Interviewer: What is the target?

Designer: A transporter from Ralstonia solanacearum, possibly just one domain of it, paired here with a nanobody. Nothing we discuss is measured; all structures and effects are predicted.

Interviewer: The target sequence is TPPAPALPLQQPTGSGFFAVQPGLTWLYPTDPAVFFGSISYLHNFERKDVSLSLVDGSKEFLGNVKAGDIIGLNFGMGLALNERAAFSIGYDQSIIGPTTQNGQRVPGSVRTILGTLLVGYSYRISPKMTLNLSVGAGLTRDTPDLTVTLRLPITF

The starting nanobody is QVQLQESGGGLVQAGDSLRLSCAASGRISDNDAMGWFRQAPGKEREFVAGIYLLGGKTHYADFVKGRFTISRDNVKNTVYLQMNSLKPEDTAVYYCAAGDARRGYLLAGTYDYWGQGTQVTVSS

Predicted structure:
């Protein structure tokens, strides 16, 4: 039996990382389309005097640690094709800054840019069943090349 | 995951009023839309009224404009359909629906979540 993913089981310093994420979301419905967008900024606060508890019972002092800030962008449109079908196209982008330790970038920690073109299609198969198909295409090096999601909501 | 429960249906006389309620449980976001659809026997399910939760903009089918009003109660996660001046042709099962407004036009009926429906019968 493979082990479950390890969970951080402790709050070793007594306080966790804090973040704030201001953002704006808008939605502009027109007939037959809905245009939408959002922008957000997640600011991670620096944690001071971070220590890790090691398995041997000792602690390793890391100092002041700050996770990178995240800029989020999302926009696109949804479009009714007919009474049973809808199409959507959108773009999600996240720009994730590097982690710093004691004011300096942690070696090996780099800015990550995730960008995904999303295309969606929905079709009402019957009064109780809808098909949802979504295809994501990665447009940046850090994003998976292709993601396909199929959902089939059913009402009983 | 969202669950929808309709209530308020029943048998009424032509000219009467009814108020349908749709209670949503689970996570509802500002990016969602909610709507009412109806289906008479032998007919396709058709749009009645809808509301975009962000901004509260409403839309009505031509056949019910002026007689029906959609509204919501943000505190209770409930959407209402006030139906006035009911006619025998309004007889149908009325369904509440919810889904992400960004994935499609409100009228297309491609919502992710649907209620079980509540019967409205209008006698002449």
């Amino acid at each position: 039996t493979p082990p479950a993913p390890a969970l951080p089981l402790q709050q070793p310093t007594g306080s966790g990382f804090f973040a704030v994420q201001p953002g704006l979301t808008w939605l502009y419905p027109t007939d037959p389309a809905v245009f939408f967008g959002s922008i957000s900024y997640l600011h991670n606060f620096e944690r001071k005097d971070v220590s890790l508890s090691l398995v041997d019972g000792s602690k390793e002092f890391l100092g002041n640690v700050k996770a990178g800030d995240i800029i989020g962008l999302n926009f696109g449109m949804g479009l009714a094709l007919n009474e049973r079908a809808a199409f959507s196209i959108g773009y999600d982008q996240s720009i994730i800054g590097p982690t710093t330790q004691n004011g300096q970038r942690v070696p090996g920690s780099v800015r990550t840019i995730l960008g995904t073109l999303l295309v969606g299609y929905s079709y009402r198969i019957s009064p109780k069943m809808t098909l949802n198909l979504s295809v994501g295409a990665g447009l940046t090096r850090d994003t998976p090349d292709l993601t396909v999601t199929l959902r089939l909501p059913i009402t009983f | 995951q969202v669950q929808l429960q309709e209530s308020g249906g029943g048998l009424v006389q032509a000219g009467d009023s009814l108020r349908l309620s749709c209670a949503a449980s689970g996570r509802i976001s500002d990016n969602d839309a909610m709507g009412w659809f109806r289906q008479a026997p032998g007919k396709e399910r058709e749009f009645v009224a809808g509301i975009y939760l962000l901004g509260g903009k409403t839309h009505y089918a031509d056949f019910v404009k002026g007689r029906f009003t959609i509204s919501r109660d943000n505190v209770k996660n409930t959407v209402y359909l006030q139906m006035n001046s009911l006619k025998p042709e309004d007889t149908a099962v009325y369904y509440c629906a919810a889904g992400d407004a960004r994935r499609g036009y409100l009228l297309a009926g491609t919502y992710d979540y649907w209620g079980q429906g509540t019967q409205v019968t209008v006698s002449s």

Numbering each chain sequentially, where is the site?

Designer: Mostly on strands. The binder's CDR2 covers a largely nonpolar patch, target Thr25 to Val34. CDR3 reaches from there to target Ser122 and Asn132, while framework Glu44 forms a salt bridge with target Arg84.

Interviewer: Is binding lost in the first round, with the binder substitutions Arg102Ser and Tyr105His?

Designer: Yes, predicted binding declines. In CDR3, Arg102 rests against target Phe36, and Tyr105 against Asp31, Pro32 and Ala80. The variant has no reliable placement. Both side chains shrink, but their effects can't be separated.

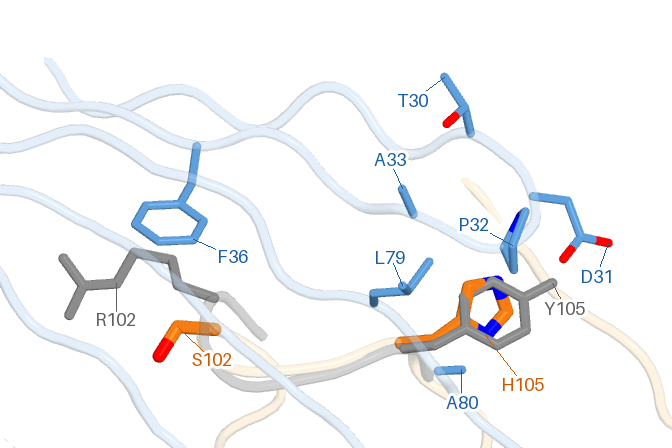
Arg102Ser and Tyr105His near target Asp31, Pro32 and Phe36, with old side chains gray, new ones orange and target residues blue. Here and below, any dashes link polar atoms that lie close in one sampled model; the description keeps to bonds found in a majority of the models.

Interviewer: Does Tyr105Leu undermine what the running best already does well?

Designer: Yes, severely, in the prediction. No convincing complex forms, perhaps because branched leucine can't replace a flat ring against target Pro32.

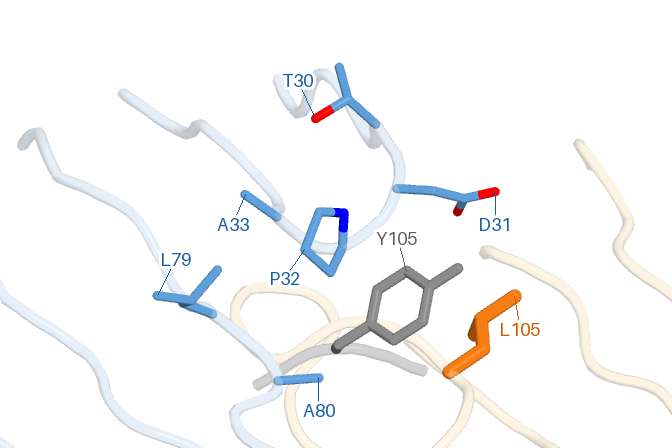
Tyr105Leu, overlaid on the earlier pose, near target Asp31, Pro32 and Ala80.

Interviewer: Does Leu107Ser sacrifice binding strength?

Designer: Yes, predicted strength falls sharply, and the placement becomes uncertain. This CDR3 leucine only grazes target Glu83, so its contacts don't explain the loss. It may support the loop's shape.

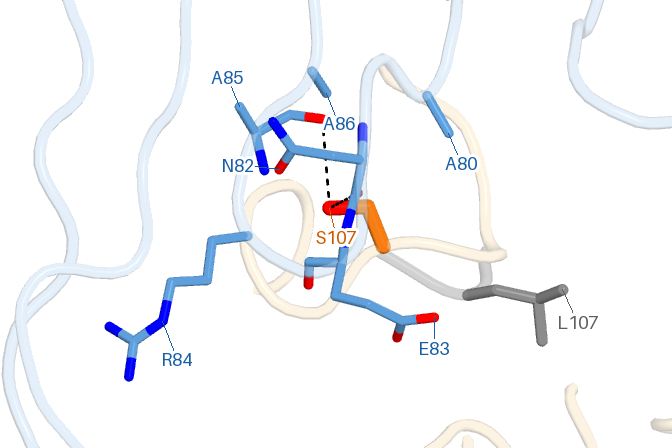
Leu107Ser near target Asn82, Glu83 and Arg84.

Interviewer: Tell me if Ala101Arg compromises binding.

Designer: Yes, modelled binding is badly compromised, with no dependable pose. Ala101, in CDR3, brushes target Leu27 and Val34, a greasy spot that probably can't accommodate a long, charged side chain.

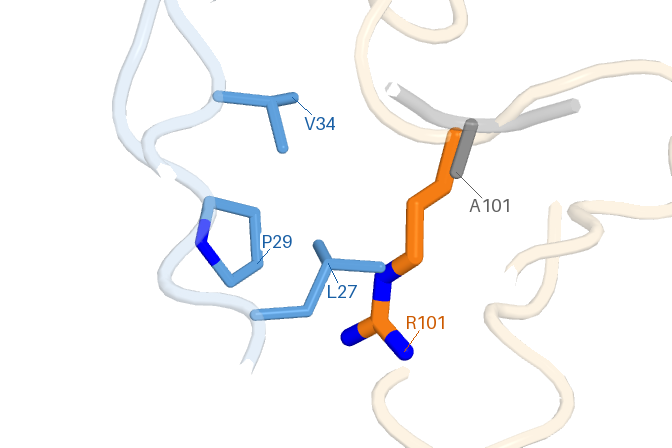
Ala101Arg, overlaid on the earlier pose, near target Leu27, Pro29 and Val34.

Interviewer: Is binding enhanced by Arg102Tyr?

Designer: No, it's predicted to be greatly diminished. A ring might seem a natural partner for target Phe36, yet the variant finds no settled position. Arginine's reach and flexibility may matter.

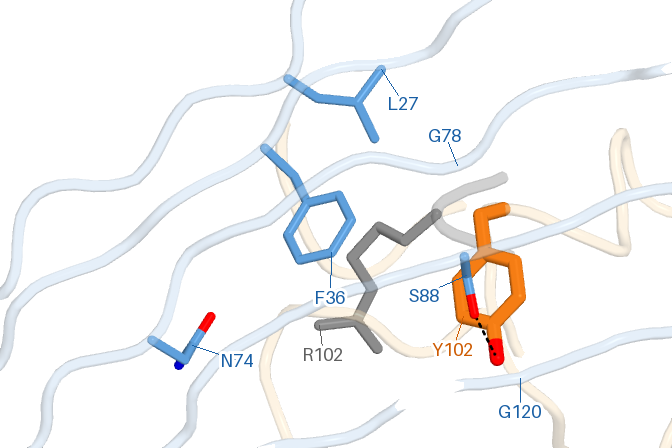
Arg102Tyr near target Phe36, Gly78 and Ser88.

Interviewer: Would Tyr111Gly be a gain or a loss?

Designer: A predicted gain, making this the running best. The CDR3 tyrosine hardly meets target Thr130, and glycine makes no lasting contact. However, binder His59 now packs against target Asp31, and binder Ala108 against Ala85. Removing the ring may let the loop settle differently.

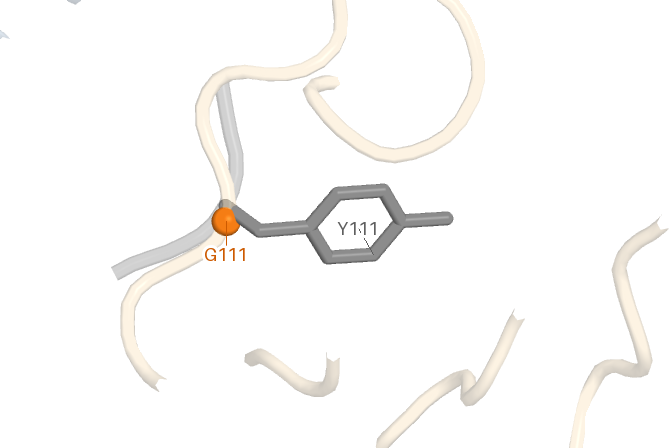
Tyr111Gly, with no target residue near enough to draw.

Interviewer: On that design, is binding lost with Gly109Trp?

Designer: Yes, computed binding declines. This CDR3 glycine lightly touches target Glu83 and Arg124, while tryptophan holds on to nothing. The new His59 and Ala108 contacts vanish, as does binder Thr110's with target Ser122, suggesting that bulk displaces the loop.

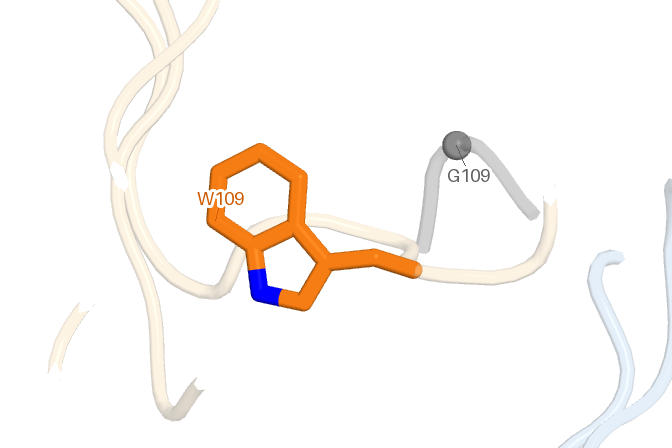
Gly109Trp, with the old binder overlaid on the new pose and no target residue near enough to draw.

Interviewer: Does Lys57Arg undermine the running best?

Designer: No, it's predicted to keep pace, but isn't carried forward. Both CDR2 side chains lie against target Pro29, though arginine drops lysine's hydrogen bond to that backbone. Binder Thr110 gains target Arg84 while binder Leu54 loses Leu27, apparently an even trade.

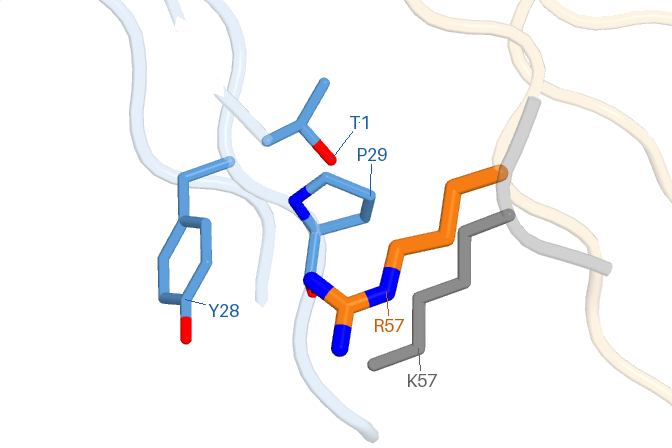
Lys57Arg near target Tyr28 and Pro29.

Interviewer: Does Gly109Arg sacrifice strength?

Designer: Yes, a great deal of predicted strength. Arginine packs against target Glu83 and makes a backbone hydrogen bond to Arg124, yet the same three contacts disappear as with tryptophan. A local gain seems to cost the wider fit.

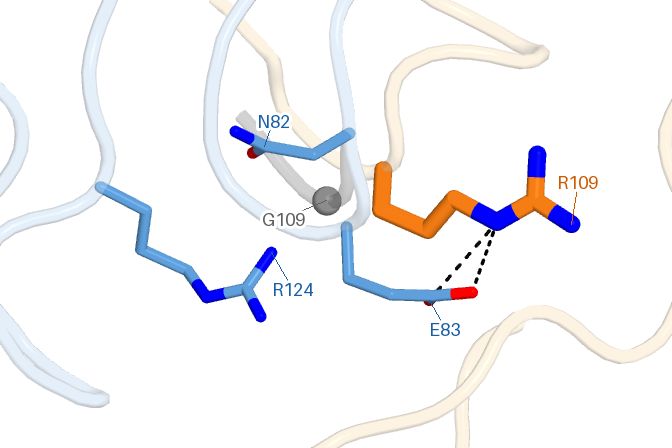
Gly109Arg near target Asn82, Glu83 and Arg124.

Interviewer: Tell me if Leu54Phe with Ala108Arg compromises binding.

Designer: Yes, heavily, according to the prediction, and no trustworthy pose remains. Leu54, in CDR2, covers target Thr25, Trp26 and Leu27, while Ala108, in CDR3, sits against Ala85. Either larger residue could crowd its spot.

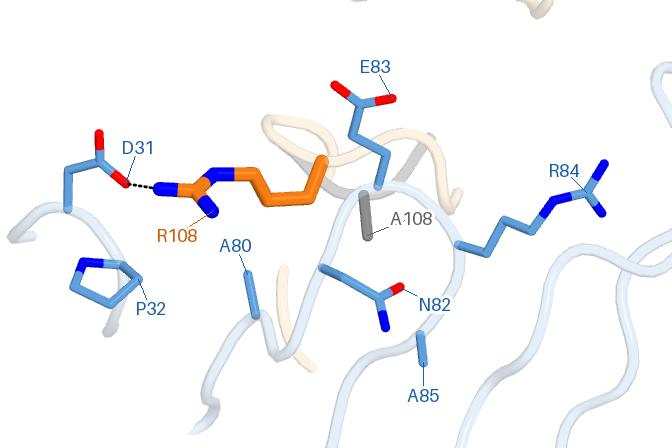
Ala108Arg near target Ala80, Arg84 and Ala85.

Interviewer: Is binding enhanced by Arg102Met?

Designer: No, modelled binding is much diminished. Arg102 now pairs its backbone with target Gly78 besides contacting Phe36. Methionine is flexible too, yet yields no clear placement, so arginine's charged tip or extra length probably counts.

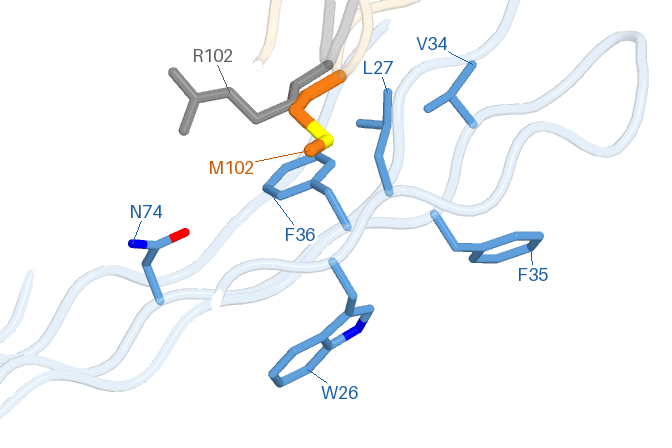
Arg102Met, overlaid on the earlier pose, near target Val34 and Phe36.

Interviewer: Would Ala108Val with Thr110Arg be a gain or a loss?

Designer: A large predicted loss, leaving the pose unresolved. Ala108 meets target Ala85, and Thr110 nestles against Ser122, Tyr123, Arg124 and Thr130. Crowding or repulsion from Arg124 is plausible, but neither substitution is isolated.

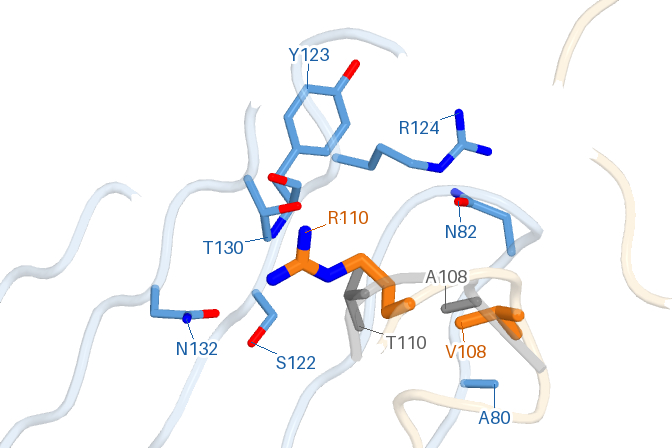
Ala108Val and Thr110Arg, overlaid on the earlier pose, near target Ala80, Ser122 and Arg124.

Interviewer: Is binding lost with Leu54Val?

Designer: Yes, it's expected to decline. Valine keeps target Thr25 and Leu27 but loses Trp26, presumably because it is one carbon shorter.

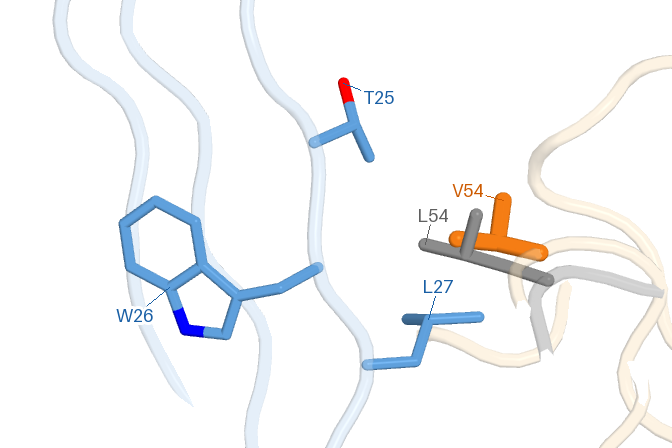
Leu54Val near target Thr25, Trp26 and Leu27.

Interviewer: Does Arg103Leu undermine the running best?

Designer: Yes, the prediction is worse. In the running best, this CDR3 arginine hydrogen-bonds to target Ser122 and Asn132. Leucine's side chain can't make such bonds and merely skims Gly78, Ala86 and Ser88.

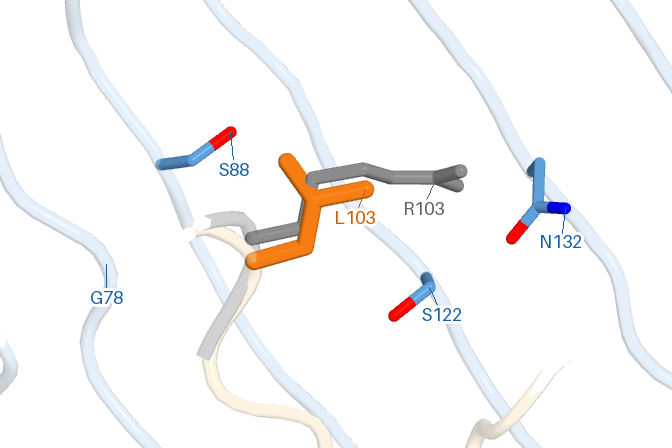
Arg103Leu near target Ser88, Ser122 and Asn132.

Interviewer: Does Leu54Ser with Arg103Asn sacrifice strength?

Designer: Yes, computed strength drops steeply, with no credible pose. Serine offers little to cover target Trp26 and Leu27, and asparagine may be too short to reach Ser122 and Asn132. Either could be responsible.

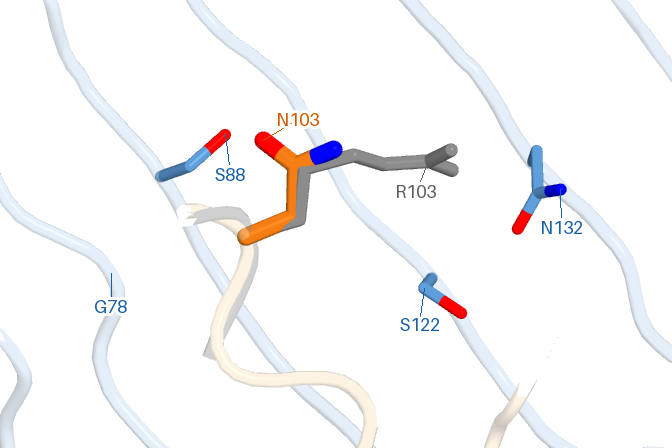
Arg103Asn near target Ser88, Ser122 and Asn132.

Interviewer: Tell me if Asn31Ser with Arg103Tyr compromises binding.

Designer: Yes, predicted binding suffers greatly, and the placement is doubtful. Asn31, in CDR1, only grazes target Thr25, so I suspect the loss of Arg103's hydrogen bonds, though the pairing prevents proof.

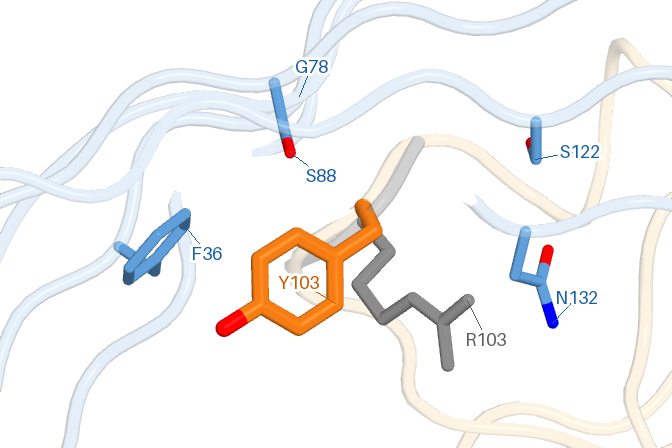
Arg103Tyr near target Phe36, Ser122 and Asn132.

Interviewer: Is binding enhanced by Asn31Thr with Gly55Val?

Designer: Yes, enhanced in the prediction, and both enter the running best. Threonine grazes target Thr25 just as asparagine does. In CDR2, Gly55 has no stable contact, whereas valine packs against target Leu27 and Pro29. That nonpolar cover is a plausible cause, but valine isn't tested alone.

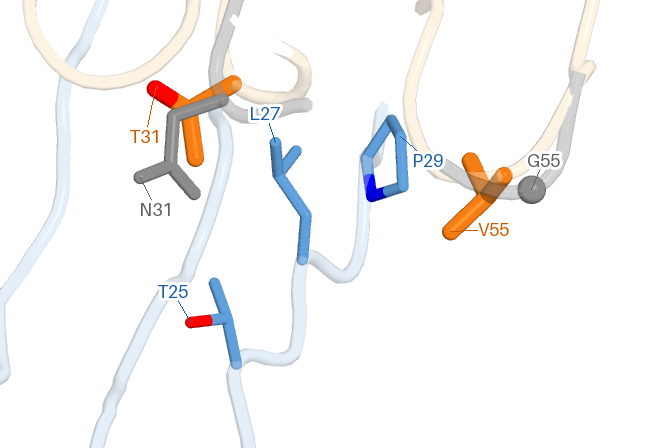
Asn31Thr and Gly55Val near target Thr25, Leu27 and Pro29.

Interviewer: Would Tyr105Phe be a gain or a loss?

Designer: A predicted gain, and it's kept. By now Tyr105 touches and hydrogen-bonds to target Ser122, whereas phenylalanine has no persistent target contact. Binder Asp112 gains target Pro153, and binder Ala108 loses Ala85. These contacts don't readily explain the improvement; perhaps the ring shapes the loop and its hydroxyl is dispensable.

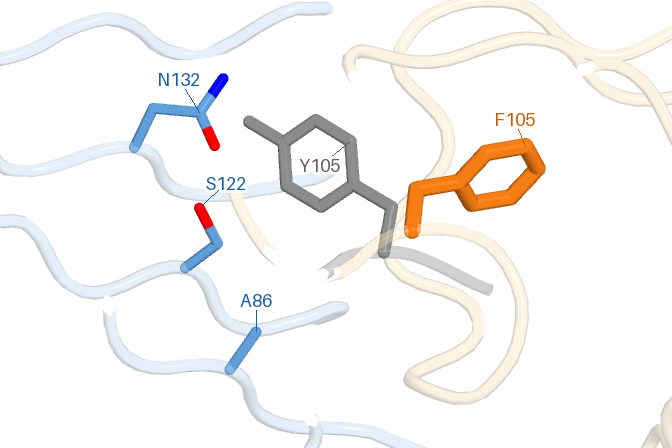
Tyr105Phe near target Ala86, Ser122 and Asn132.

Interviewer: Which design is best overall?

Designer: That one, carrying Asn31Thr, Gly55Val, Tyr105Phe and Tyr111Gly. It's predicted to bind far better than the start, with a confidently modelled interface.

Its sequence is QVQLQESGGGLVQAGDSLRLSCAASGRISDTDAMGWFRQAPGKEREFVAGIYLLVGKTHYADFVKGRFTISRDNVKNTVYLQMNSLKPEDTAVYYCAAGDARRGFLLAGTGDYWGQGTQVTVSS

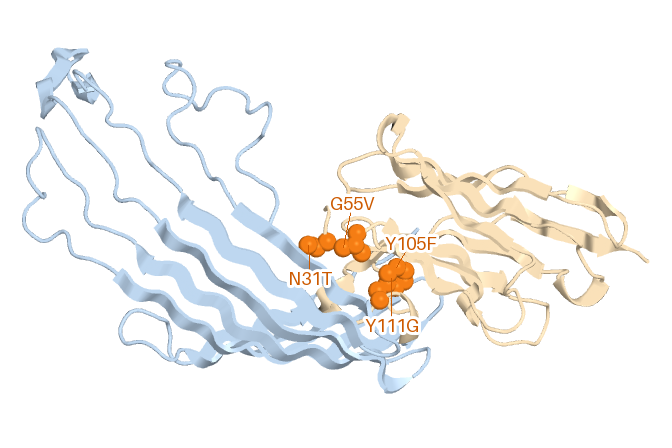
The final complex, with the target pale blue, the binder pale orange and side chains that differ from the start as orange spheres.

Interviewer: What does this target want from a binder?

Designer: The predictions favor nonpolar cover of target Leu27 and Pro29, with leucine at binder position 54, valine at 55 and a small alanine at 101. Lysine or arginine serves at 57.

In CDR3, they favor arginine at 102 against target Phe36, phenylalanine at 105 and leucine at 107. Arginine is also preferred at 103, although its hydrogen bonds aren't evident in the final complex. Binder positions 108 to 111 do best small, as alanine, glycine, threonine and glycine, with backbone hydrogen bonds to target Arg84, Arg124 and Thr130. Binder Glu44, Asp112 and Trp114, never varied, add contacts with target Arg84, Asn132 and Thr155 respectively.

The predictions argue against bulk at 101 or 109, shortening Leu54, replacing either CDR3 arginine, and assuming that a residue with few target contacts is free to change.